The target is an anti-sigma factor antagonist from Actinomadura, possibly a single domain of it: MAVMPDASSSGPNLGVDVEQSGPWLTAQLHGELDWATVSTLLERVGPLIAQEVPPQIALDLSGVTFSDSSGINAFIRLWKHASAAGGELVLLRPRPRMAELLTRTGVDRHILVLTMLPV

The starting design is an 87-residue minibinder: SPNYTADEVHSRLFELMFKDEEIPLEELKRIARELLEAFLKIAEKESEEDAEKVRELIEELEKAKTPQEVLKVMLELKRIVDKYLPQ

Backbone model:
Amino acid sequence: MAVMPDASSSGPNLGVDVEQSGPWLTAQLHGELDWATVSTLLERVGPLIAQEVPPQIALDLSGVTFSDSSGINAFIRLWKHASAAGGELVLLRPRPRMAELLTRTGVDRHILVLTMLPV
Amino acid sequence: SPNYTADEVHSRLFELMFKDEEIPLEELKRIARELLEAFLKIAEKESEEDAEKVRELIEELEKAKTPQEVLKVMLELKRIVDKYLPQ
């Protein structure tokens, strides 16, 4: 059984689309979070935290199909940065597998995980 | 209303905000009001400034017509409660 991936399928990327939703800057994530893609998340969201006073950042996880501990650690790092700047970082709409990972790691005891934004 | 500690209010806020969308709005408001009233007792002893903010949040809660508006009140309460937790 060796259906080899063709050249276009070998390694999903992470996409990050940012939009304003009321007081929230929402970074909608698409794809997979792992060692290869976590820097994209940090590079796209880190500056948003730095430029907002105070930052109100939401990471929309509804398009995230996979994450390992690298992704979880990135959420914690970003949350700490937003908190230190007097703001908020929340996680939105994790898929069930991501939600289970957030529970197992204890992240959902420190970072708010929501299905809808506070407005 | 129960005599909660600040840590207990914080824990209840996380439980309520993290839960999925199946709670009817009026039940959500009832629970949020309980937490606000419980914390108001703490704030009245510690900081009149914070107590006034909590009273404003109770008024805002009563006007809330959507779960999102209730969540906003709960987030604002959490920001105040966080100041009362051990560092």

The site runs along the end of the target sequence, from helical D108, R109 and H110 through a largely hydrophobic loop, I111 to V119, and includes nearby strand residues such as W24 and E88. Binder helix 1 lays F14, M17 and F18 against the first half of this stretch. Helix 4 covers the far end and the strands with P67, Q68, L71, K72, L75 and R79, while its K78 reaches target L112.

All structures and binding effects here are computed by a model, and none has been measured. Each mutant is made from, and compared with, the best design so far, called the template.

The first mutant, L75→I, is predicted to bind much more weakly. In the template, binder L75 rests against target W24 and P118. Isoleucine is equally hydrophobic but branches next to the backbone, so it probably fits that surface, or helix 4 itself, less well. The mutant cannot be placed reliably on the target, which leaves its own contacts unknown.

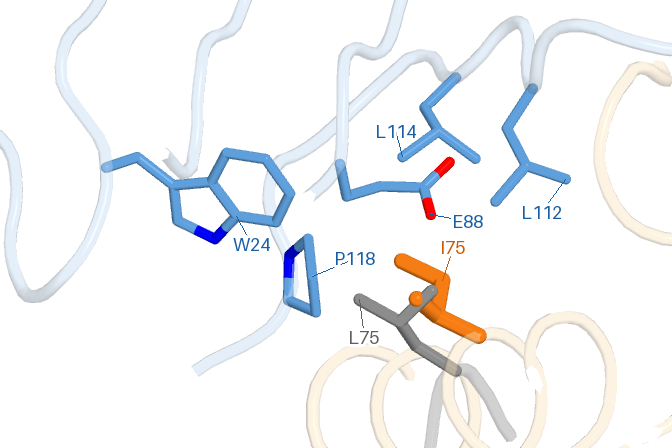
L75→I beside target W24 and P118, with the old side chain in gray, the new one in orange and target residues in blue. Throughout, dashed lines are the polar contacts of just the one model drawn; the text follows the consensus of the predictions, so the two can differ.

With F14→Y and K72→R, the modelled interaction gets weaker. Binder F14 lies against target R109, H110 and L112, and binder K72 against target P118 and V119. Either the added hydroxyl or the broader tip of arginine could be hard to accommodate, but the new binding mode is uncertain and the two effects cannot be separated.

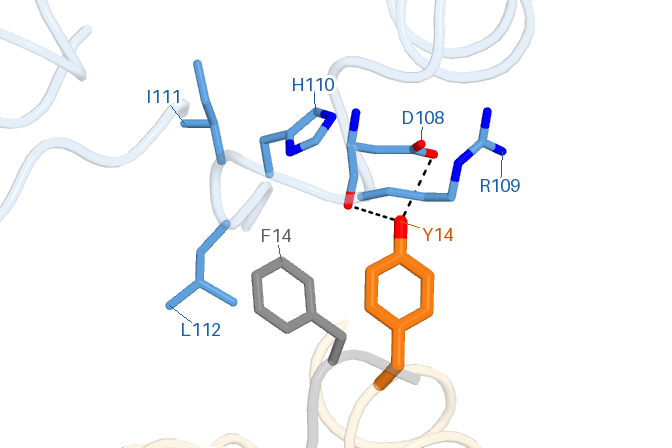
F14→Y with target residues D108 to L112.

Combining F14→M with L75→A weakens the modelled interaction greatly, and no dependable complex emerges. The binder gives up both the ring beside target H110 and L112 and most of the side chain that reaches target W24, so lost packing on either helix is a plausible cause.

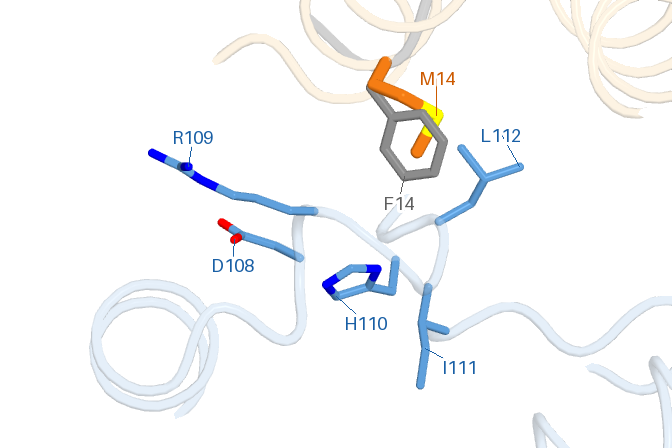
F14→M, overlaid on the template's pose, near target R109, H110 and L112.

The mutant carrying Q68→N and L71→V is predicted to bind far more weakly. Binder Q68 touches target M116 and V119 and shares a backbone hydrogen bond with the latter, while binder L71 sits against target M116 and P118. Both mutations keep the chemical character but shorten the side chain. Reach may therefore matter here, although the mutant's position is unresolved.

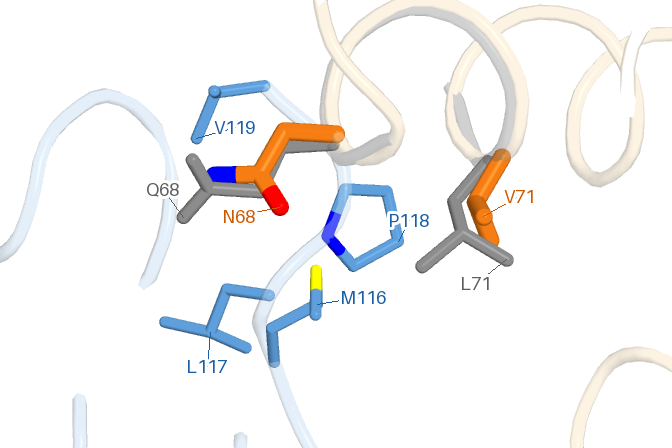
Q68→N and L71→V in the template's pose, along target M116 to V119.

P67→K together with Q68→D makes the modelled interaction much weaker. Both original residues contact target M116 from the beginning of helix 4. The mutations would flank that hydrophobic side chain with charges and remove a proline that may help start the helix. There is no trustworthy pose to check either idea against.

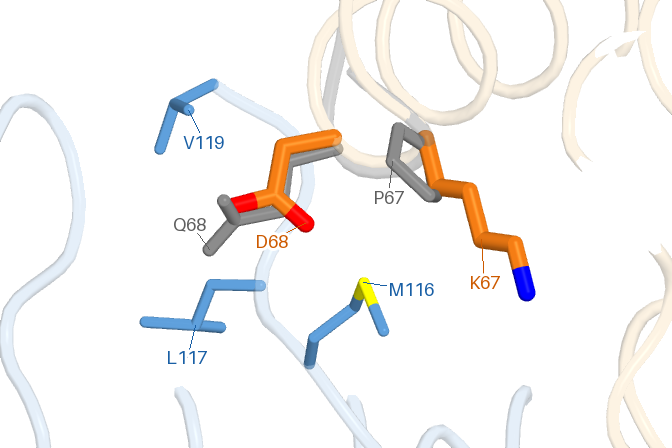
P67→K and Q68→D, superimposed on the template, with target M116, L117 and V119.

On its own, F18→L is predicted to bind more weakly. The binder's phenylalanine spans target D108 and V113. Leucine may cover less of this patch while offering nothing to the aspartate's charge, though where it settles is unclear.

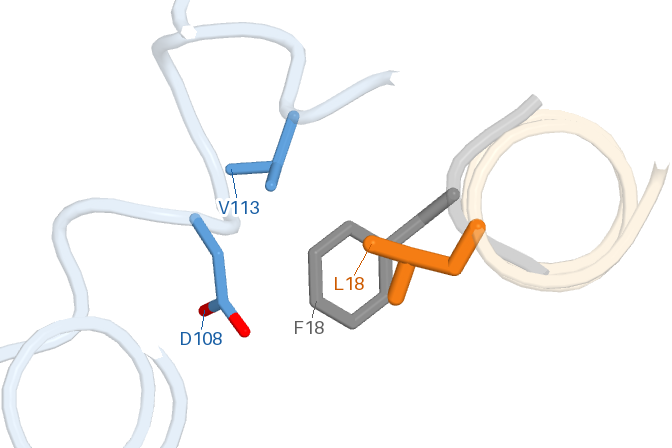
F18→L next to target D108 and V113.

When M17→A is paired with Q68→D, the modelled interaction gets far weaker and the binder's placement becomes uncertain. Alanine is probably too short to replace binder M17 against target L112, and aspartate brings a charge up to target M116 and V119. Either could account for the loss.

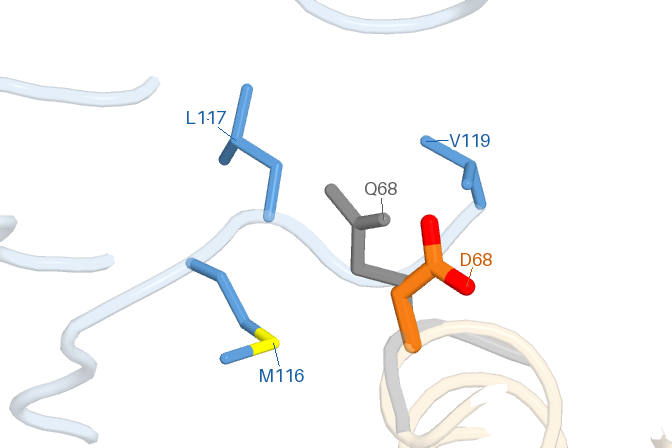
Q68→D, laid onto the template's pose, near target M116 and V119.

The single mutant L71→D is expected to bind much more weakly. Its complex is poorly defined, but the template suggests a reason. A carboxylate against target M116 and P118 would have to shed water without finding a charged partner.

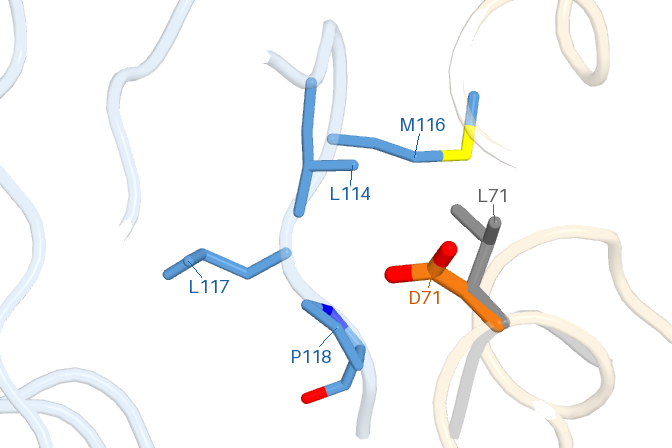
L71→D in the template's pose, with target L114, M116 and P118.

For L71→M, the modelled interaction is also much weaker, again without a reliable arrangement of the chains. Methionine is nonpolar, so hydrophobicity alone seems insufficient. Target M116 and P118 probably suit the compact, branched shape of leucine.

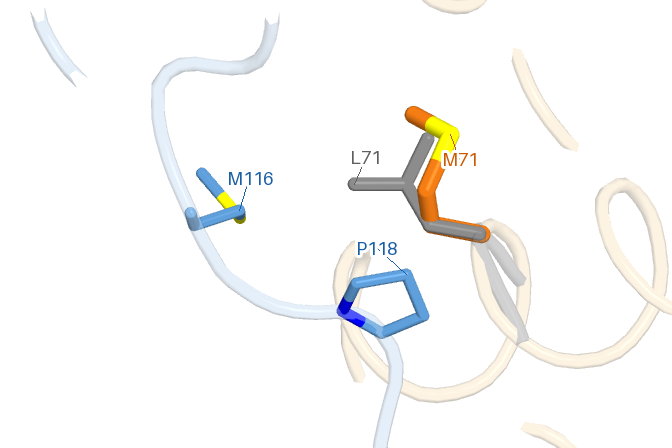
L71→M, overlaid on the template, beside target M116 and P118.

Q68→D plus L71→E gives a mutant predicted to bind far more weakly. Its contacts cannot be assigned, but it puts acids where the template meets the nonpolar side chains of target M116, P118 and V119. The result fits the apparent need for leucine at binder position 71, without isolating the effect of Q68→D.

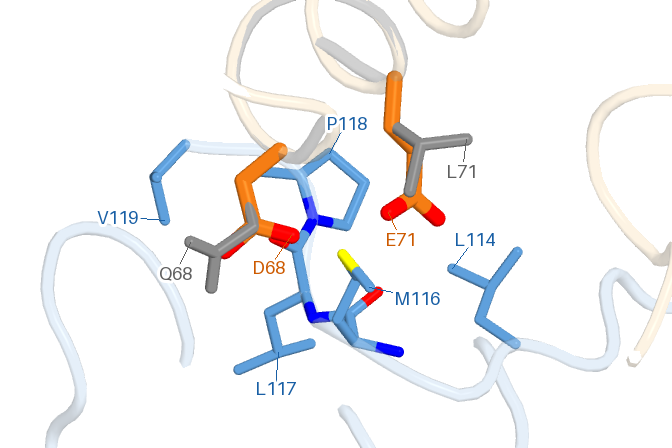
Q68→D and L71→E, superimposed on the template, with target M116 to V119.

With E21→N, the modelled interaction gets stronger, and this mutant becomes the template. Binder E21, at the end of helix 1, has no lasting contact with the target, whereas N21 just grazes target T115. Elsewhere, binder K78 gains a salt bridge to target E88. So light a touch explains little by itself, and removing the charge may let the whole binder settle differently.

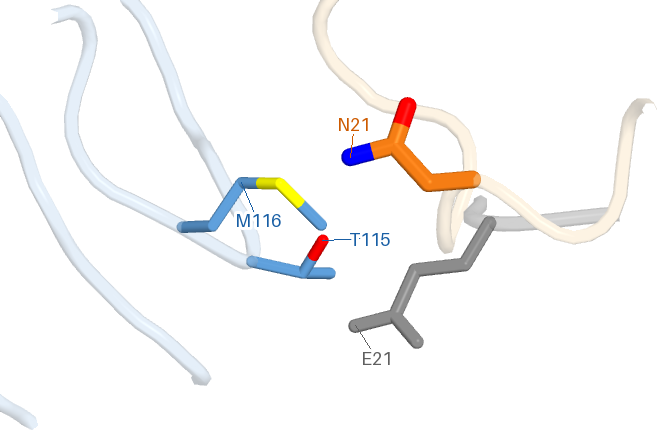
E21→N near target T115 and M116.

Adding F14→I and F18→K yields a mutant predicted to bind more tightly, so both are carried forward. In the outgoing template, binder F14 covers target D108 to L112, but I14 retains only target R109. Binder position 18 trades its contact with target V113 for packing and a salt bridge with target D108. Binder D20 also gains hydrogen bonds to the backbone of target T115 and M116, while binder K78 loses its bridge to target E88. The new charge pair plausibly helps offset the lost ring, but neither mutation is tested alone.

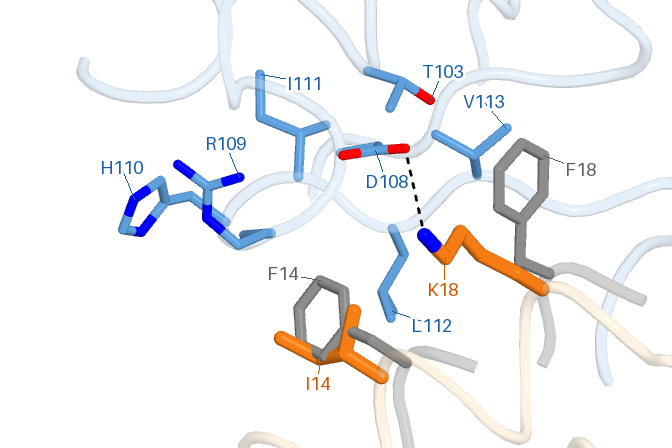
F14→I and F18→K with target residues D108 to V113.

I14→V with Q68→A leaves the modelled interaction much weaker. Binder V14 no longer leans on target R109 and only brushes D108 and L112. Binder A68 skims target M116 to V119, without the packing of Q68 or its hydrogen bonds to the backbone of target L117 and V119. Binder D20 lets go of target T115 and M116, and a new contact between binder L71 and target L114 does not compensate. The shorter side chains appear to loosen the hold along the loop.

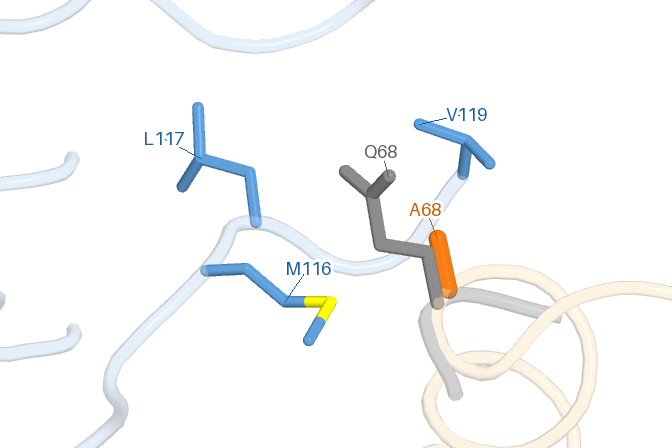
Q68→A beside target M116, L117 and V119.

The Q68→W and R79→H mutant is predicted to bind far more weakly, with no well-defined pose. Tryptophan may be too bulky where the binder's backbone approaches target V119. Histidine, short and mostly neutral, is unlikely to preserve the salt bridge from binder R79 to target E88.

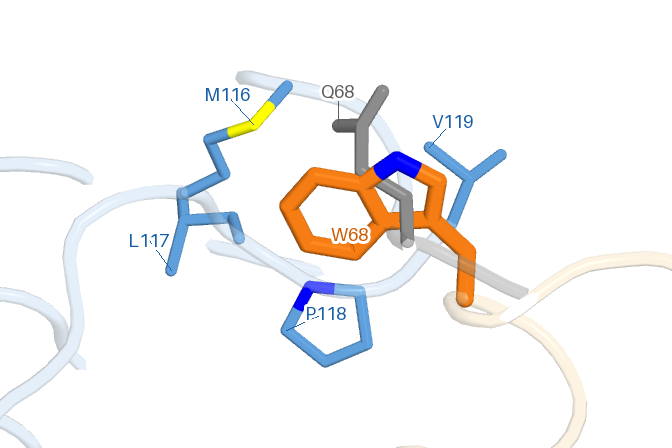
Q68→W with target residues M116 to V119.

After I14→F and D20→S, the modelled interaction gets stronger, and the template takes on both mutations. The restored ring lies across target R109, H110, I111 and L112, and binder K78 again bridges to target E88. Binder S20 has only a glancing contact with target M116, giving up the hydrogen bonds and packing that D20 makes there and at target T115. Binder K18 and N21 also lose packing against target D108 and M116, respectively. The broad aromatic contact may outweigh these losses, but serine's share is unknown.

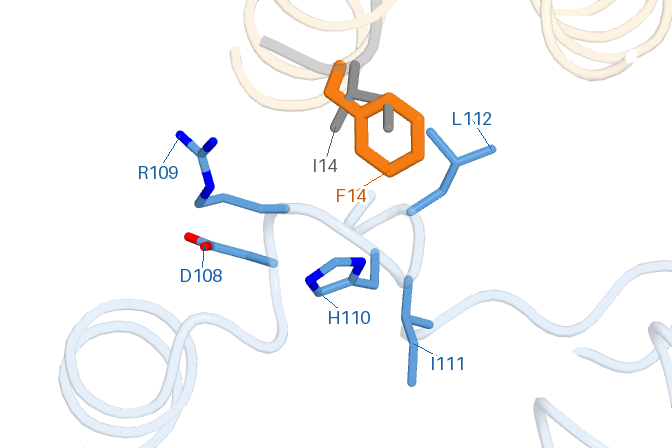
I14→F alongside target D108 to L112.

With K78→G and R79→K, the binder is predicted to bind more weakly. G78 loses both the salt bridge to target E88 and the contact with target L112, and glycine may also destabilize helix 4. Binder K79 still pairs with target E88 but lacks the hydrogen bond that R79 makes to target Q56.

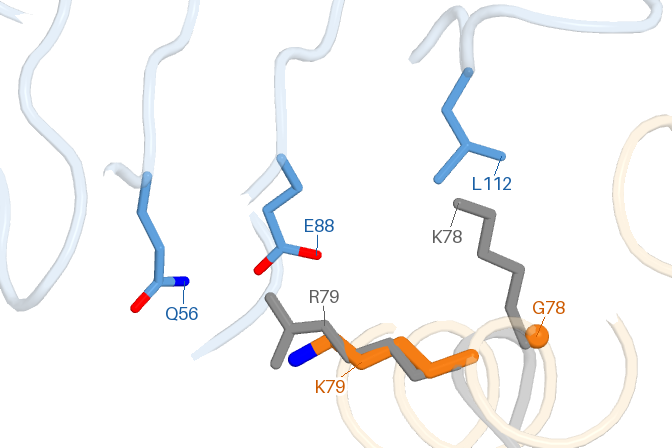
K78→G and R79→K near target Q56, E88 and L112.

The best design overall carries F18→K, D20→S and E21→N, has a confidently modelled interface, and is predicted to bind far more tightly than the start: SPNYTADEVHSRLFELMKKSNEIPLEELKRIARELLEAFLKIAEKESEEDAEKVRELIEELEKAKTPQEVLKVMLELKRIVDKYLPQ

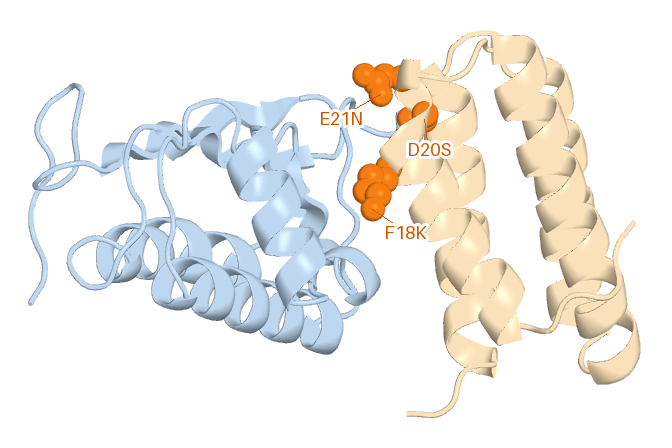
The whole final complex, with the target in pale blue, the binder in pale orange and side chains that differ from the start as orange spheres.

Against this target, the predictions favor close nonpolar packing along the loop, with complementary charges at its edges. On binder helix 1, that means phenylalanine at 14 over target R109 to L112, methionine at 17 against target L112 and L114, and lysine at 18, which pairs with target D108 while touching V113. Small, neutral polar residues suit the end of this helix, with direct evidence for N21 and only paired evidence for S20.

On binder helix 4, the clearest predicted preferences are leucine at 71, against target M116 and P118, and leucine at 75, against target W24 and P118. Double mutants also support keeping binder P67, Q68 and K72 along the loop's far end, and binder K78 and R79 facing target E88. The predictions disfavor acids near target M116 and P118, shortened side chains at the main packing positions, and even similar hydrophobic substitutes for the two leucines.